# Shaping a nanobody against a bacterial Dabb family protein

The target is a bacterial Dabb family protein: MFVHIFAFKWNDGATAAHIAAAKAAVVAFKDTCPGLVDVFIGENVSANSPGYTTSAAMLFTDRAAYDAYVVHPDHQALLGWLVPLIDPLEIDFEA

The starting binder is a nanobody (VHH): QVKLEESGGGLVQAGRSLRLSCAASEHTFSSYAMGWFRQAPGKERESVAVISRSGSGTSYADSVKGRFTISRDNAKKTLYLQMNSLKPEDTAVYYCAAFEAFKPEPASWGQGTQVTVSS

Here is the predicted structure of the unmutated complex.
């Protein structure tokens, strides 16, 4: 299993609609990405990661499924608007 | 353009339940991810819950987890929000919104329905 974890700091230009759109996009990959076993996205409640208010975990069957997600046209479309609005942190590992 | 209309709001005692509905006007309802938002007086609009096109993926605001359930019926072109164990803090105008796939802004918003929770 390949585990893709990320969290976002949201820049001043981000609205509640942007945050909801990112959550909606991330959960939508369950419908479109082969090998995505499960996905979780929500509010980060940790006291030890200040500013990273949105956090997620995506569980892929293997590294190849993750690699296909990285280049997926829908993922590229999401990144086109999301990246300017965030400072991301990513944690990836094979389990 | 999809038209959305919320219903089911009202005045309710704390601890009770309400079910909100959002009816869509278009056959393309099943192509949209959907969300519920709320806005309390003097506060900014906030996301409550989102649901994928098929209903297979959901995400909730921390303040409503375990109490609220988002669901959809694509055949009826209807989005739902079941609100259990209501608190005075849940008092707000509730809006539904439709998201085109992977776009940053909702394609449309409903007009809103008032939910008032008395203690």

The site centres on an alanine-rich target helix, A16 to T32, flanked by a strand carrying I41 and E43 and a second helix carrying D74 and W81. Numbering is sequential along each chain and follows no antibody scheme. All structures and binding effects here are computed predictions, not laboratory measurements.

## CDR2 and CDR3 along the helices

The first candidate combines R53F and K103A. Binder R53 only grazes target D31 and T32, as K103 does target A21 and W81. Predicted binding is stronger, and this becomes the parent sequence. F53 lies against target A28, D31 and T32, with a backbone hydrogen bond to D31, while A103 stays peripheral. The ring plausibly helps by covering the helix end, though neither substitution is tested alone.

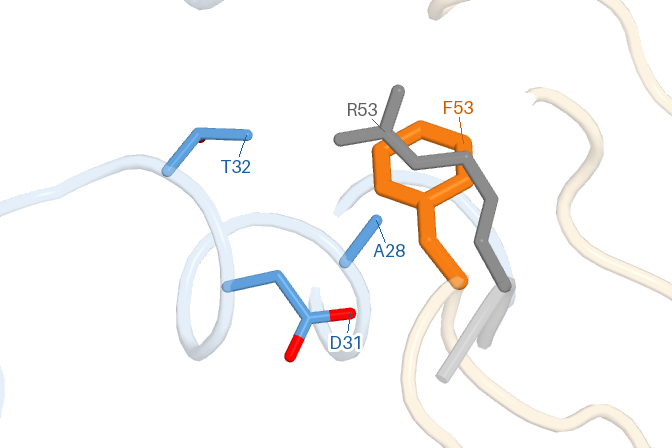
R53F, with the old side chain gray, the new one orange, and target A28, D31 and T32 blue. Only one of the repeated predictions is pictured each time, with dashes for its possible hydrogen bonds; the text counts only contacts that most of the models share.

Next come G57A, A103L and P104A. Binder G57 skims target V27 and K30, A103 skims A21 and W81, and P104 rests on W81. The predicted effect is strongly negative, and the parent stays. No reliable pose emerges, so a cost from losing proline's rigidity and packing is only a guess.

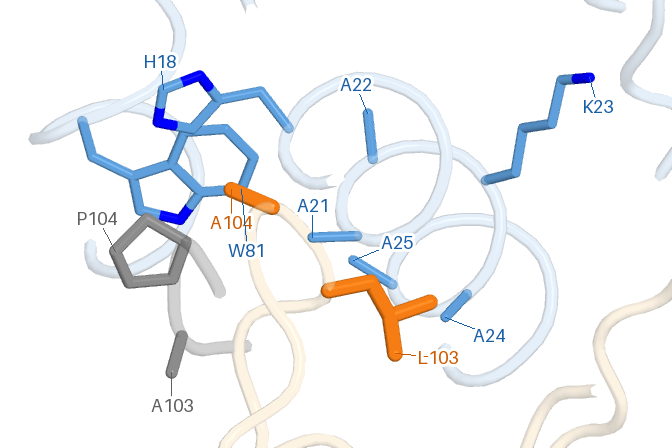
P104A and A103L, overlaid on the parent's pose near target A21, A25 and W81.

G57A returns, now with F102A, which removes a ring lying on target A25, A28, F29 and D74. The pair is predicted to stabilize the complex, and both are kept. A57 meets target V27 and K30, while A102 settles against target D74, A77 and L78, retaining the backbone hydrogen bond to W81. A smaller residue may let CDR3 sit more comfortably on the second helix.

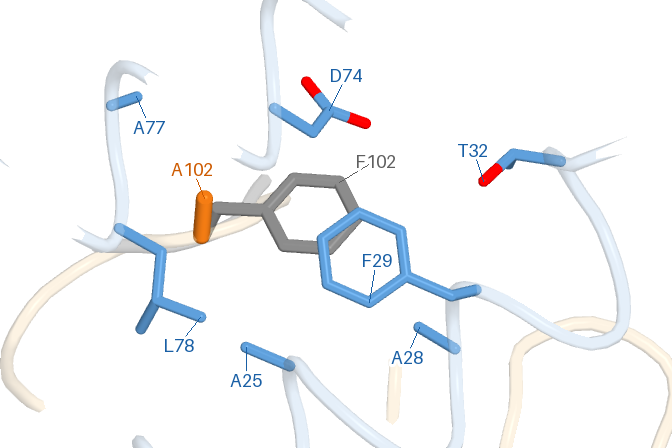
F102A among target A25, A28, F29, D74, A77 and L78.

T58F, A102I and E105W enlarge that alanine and two fringe residues, T58 near target V27 and E105 near target A21. Predicted binding is much weaker, so none is retained. I102 holds only target A77, losing D74, L78 and the bond to W81, and neither new aromatic packs firmly. The branched isoleucine probably fits this spot poorly.

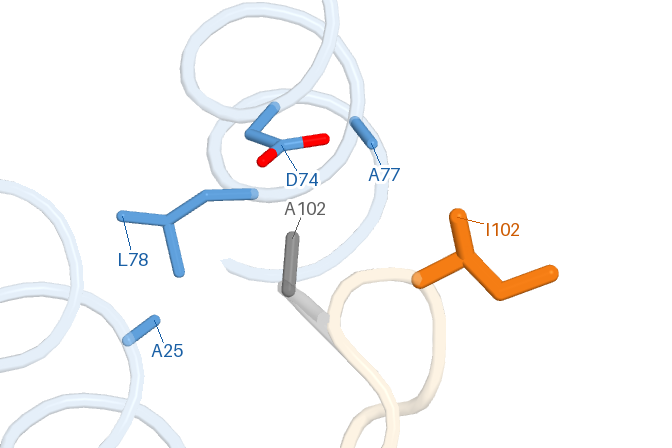
A102I beside target A25, D74, A77 and L78.

A102W and A103M replace the alanine on the second helix and its loosely engaged neighbour. This candidate is expected to reduce affinity and is set aside. W102 recovers the old phenylalanine's contacts with target A25, A28 and F29 but gives up A77 and L78, while M103 adds no packing. Bulk at 102 again seems unhelpful.

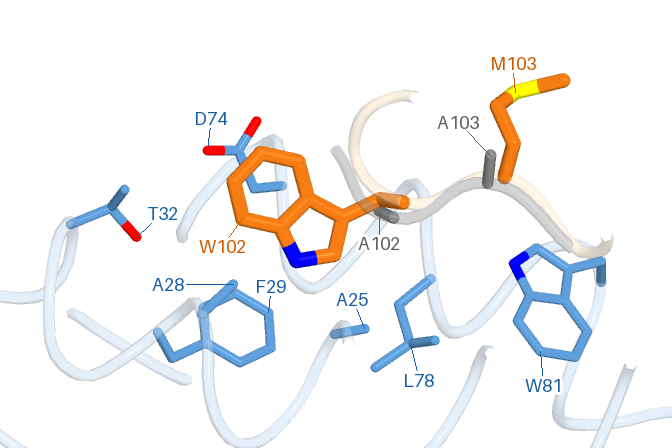
A102W and A103M with target A25, A28, F29, D74 and W81.

## The CDR2 serines and their neighbours

F53V, S56I and F99V alter the ring at the helix end, a serine hydrogen-bonded to target D31, and a ring covering target A20, A21 and A24. Together they are predicted to destabilize the complex severely and are dropped. The model cannot place this binder with confidence. Valine covers less surface than phenylalanine and isoleucine lacks a hydroxyl, so any of them could contribute.

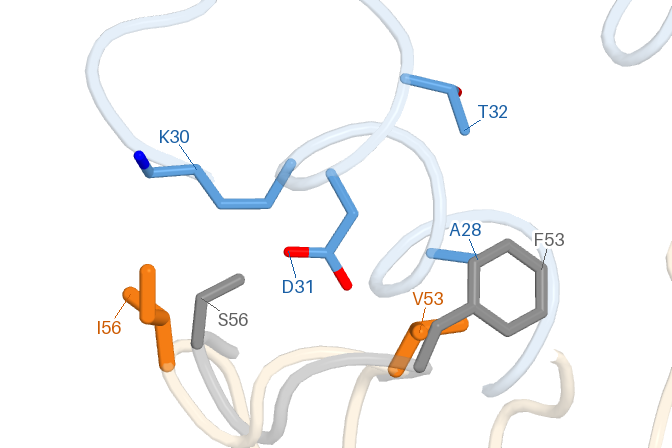
F53V and S56I near target A28, K30, D31 and T32.

Another candidate pairs A57T with S59Y. Binder A57 sits on target V27 and K30, and S59 hydrogen-bonds to the backbone of target I41. Predicted binding is far weaker, leaving the parent in place. The pose is uncertain, but larger side chains may crowd the space beside the helix and strand.

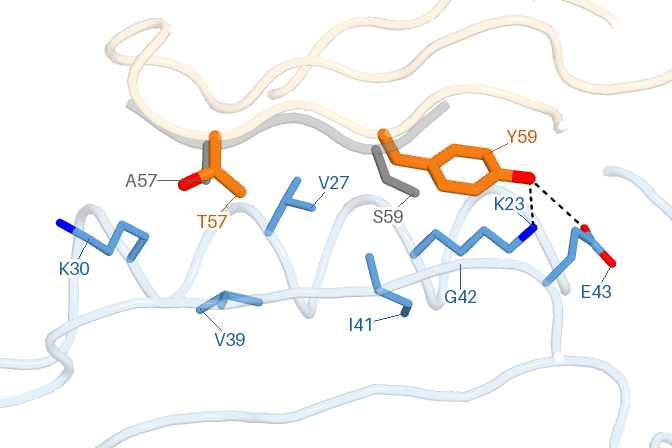
S59Y and A57T near target K23, V27, K30 and I41.

S52D, F53L and S59K change a serine bonded to target D31, the adjacent ring, and the serine bonded to target I41. The set is expected to reduce affinity sharply and is discarded. There are no trustworthy contacts to inspect, although an aspartate facing target D31 and a lysine near target K23 could both bring charge repulsion.

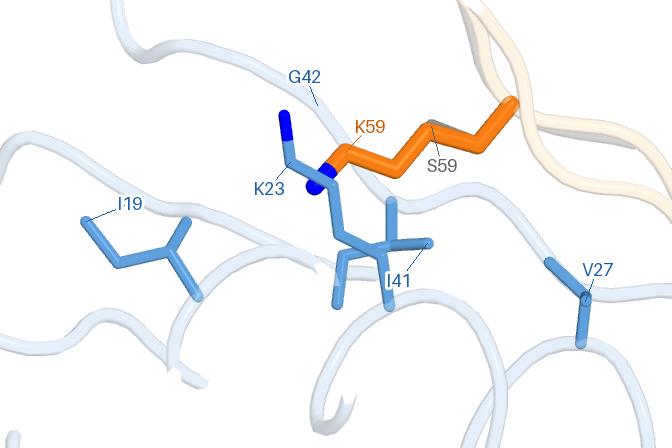
S59K, overlaid on the parent's pose near target K23, V27 and I41.

## Where the helices meet

A102F restores the original ring in place of the alanine on target D74, A77 and L78, while A103S changes a light contact with A21 and W81. The predicted effect is negative, and both alanines stay. F102 returns to target A25, A28, F29 and D74, and S103 remains marginal. This supports a preference for a small residue at 102, though the serine may share the cost.

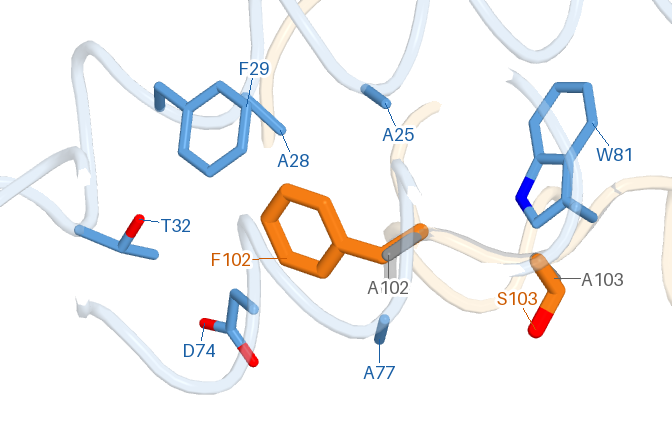
A102F and A103S beside target A25, A28, F29, D74 and W81.

A33I, A101I and A107V each enlarge an alanine. Binder A33, in CDR1, just reaches target A24, A101 just reaches target D74, and A107 has no consistent partner. The combination is expected to enhance affinity, and all three join the parent sequence. I33 covers target A24 and A28. I101 spans target A25, A28, D74, A77 and L78 and makes a backbone hydrogen bond to W81, largely taking over from binder A102. V107 remains unengaged, so the isoleucines probably supply the gain by filling space above the target's short side chains.

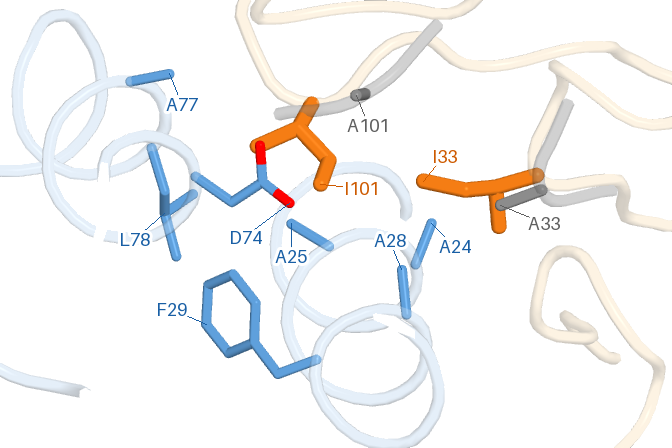
A101I and A33I with target A24, A25, A28, D74, A77 and L78.

## Along the alanine-rich helix

S54G removes a hydroxyl bonded to target D31, and P106S replaces a proline now only brushing target A17. Predicted binding is much weaker, and neither is kept. G54 retains just the backbone bond, binder F53 loses its packing against D31, and S106 makes no lasting contact. New contacts from binder P104 and E105 to target H18 apparently cannot compensate. The lost hydroxyl, more flexible loops, or both could be responsible.

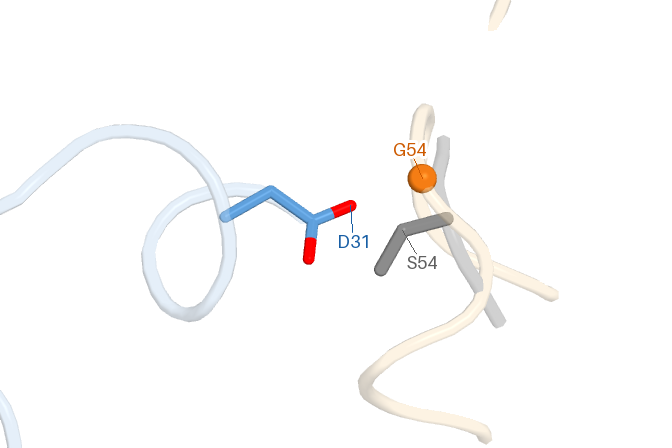
S54G beside target D31.

I33W, S54Y and T58W put aromatics at positions facing target A24 and A28, D31, and, loosely, V27. Their predicted effect is strongly negative, so the parent stands. No dependable pose is found; the rings may be too large where isoleucine and serine already reach the helix.

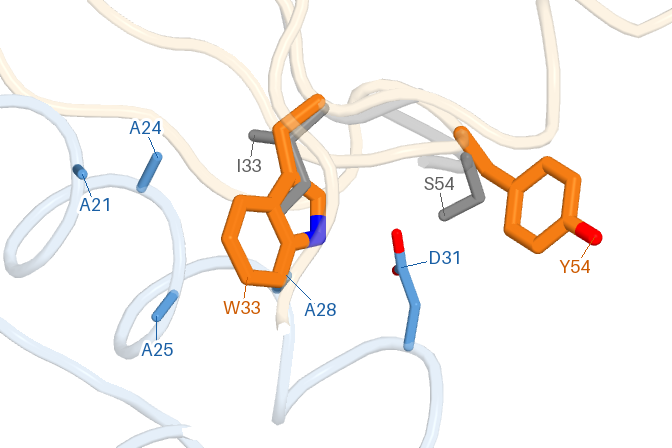
I33W and S54Y near target A24, A28 and D31.

A57G takes away the methyl on target V27 and K30, while A102S changes a residue now only skimming target A77 and W81. Predicted binding is essentially unchanged, and the parent is retained. G57 and S102 touch lightly, and binder I101 loses target A28. Meanwhile binder S52 picks up A28, and backbone hydrogen bonds form from S56 to target K30 and from A103 to target W81, perhaps balancing the losses.

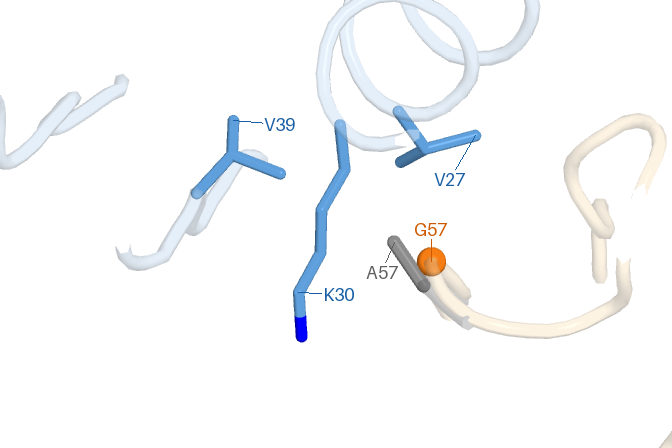
A57G beside target V27, K30 and V39.

V50Y, S52V and T58I follow. Binder V50 rests on target K23, A24 and V27, S52 bonds to target D31, and T58 grazes V27. This candidate is predicted to destabilize the complex greatly and is not adopted. Y50 gains a hydrogen bond to the backbone of target A20, and I58 has no regular contact. V52 presses on target V27, A28 and D31 without serine's hydrogen bond, and binder S59 loses its bond to target I41. A nonpolar group against a carboxylate is probably costly, and tyrosine may also displace CDR2.

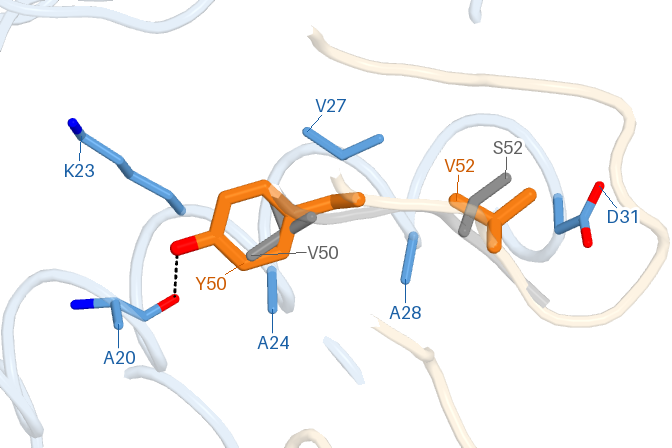
V50Y and S52V along target A20, K23, A24, V27, A28 and D31.

F99V and P104Y shrink the ring over target A20, A21 and A24 and replace the proline on target W81. Predicted binding is far weaker, and both are rejected. The binder's placement is unresolved. Each position also changed in an earlier candidate that fared similarly, suggesting that these residues matter without isolating either.

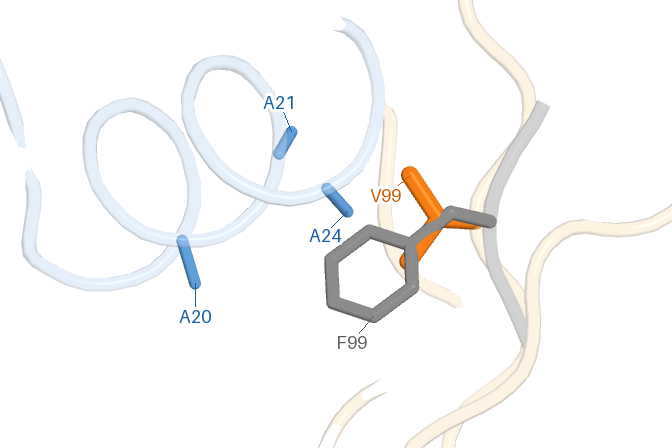
F99V over target A20, A21 and A24.

S31D changes a binder CDR1 serine with no persistent contact, and A57G again trims the methyl on target V27 and K30. The predicted effect is neutral, so the parent remains. The new aspartate stays unengaged, and the contact exchanges seen with the previous A57G recur. They therefore probably stem from the glycine, which appears about as suitable as alanine here.

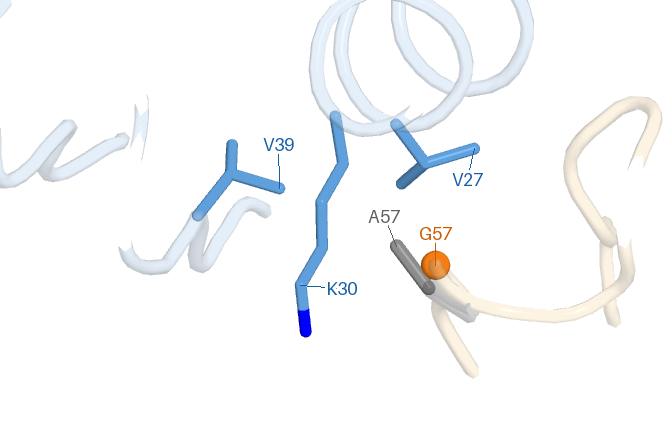
A57G with target V27, K30 and V39.

## The whole interface

The best design carries A33I, R53F, G57A, A101I, F102A, K103A and A107V, and its predicted binding is far stronger than the starting nanobody's, with a confidently modelled interface.

Its sequence is: QVKLEESGGGLVQAGRSLRLSCAASEHTFSSYIMGWFRQAPGKERESVAVISFSGSATSYADSVKGRFTISRDNAKKTLYLQMNSLKPEDTAVYYCAAFEIAAPEPVSWGQGTQVTVSS

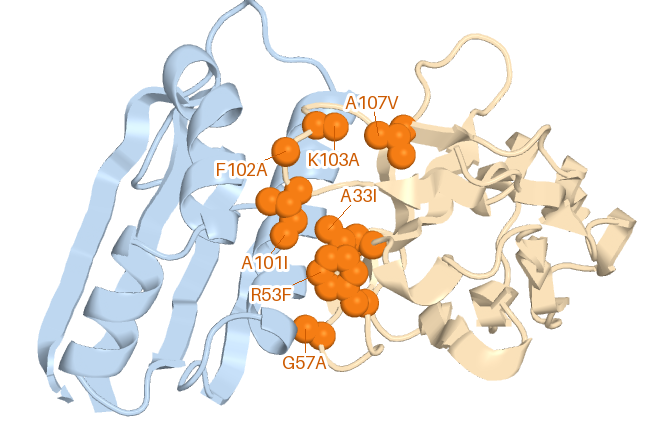
The final complex, with the target pale blue, the binder pale orange, and side chains that differ from the start as orange spheres.

The predictions favor hydrophobic cover for the target's alanine-rich helix, supplied by binder I33, V50, F53 and F99, with I101 bridging to the second helix and P104 against target W81. They also favor small polar side chains in CDR2: S52, S54 and S56 around target D31, and S59 at the backbone of target I41. Binder positions 57 and 102 do best when small, with alanine or glycine at 57 and alanine or serine at 102.

They disfavor replacing those CDR2 serines, adding bulk at 102, putting large aromatics at 33, 50 or 58, and giving up F99 or P104. Because the substitutions always come in groups, each single-position preference remains an inference.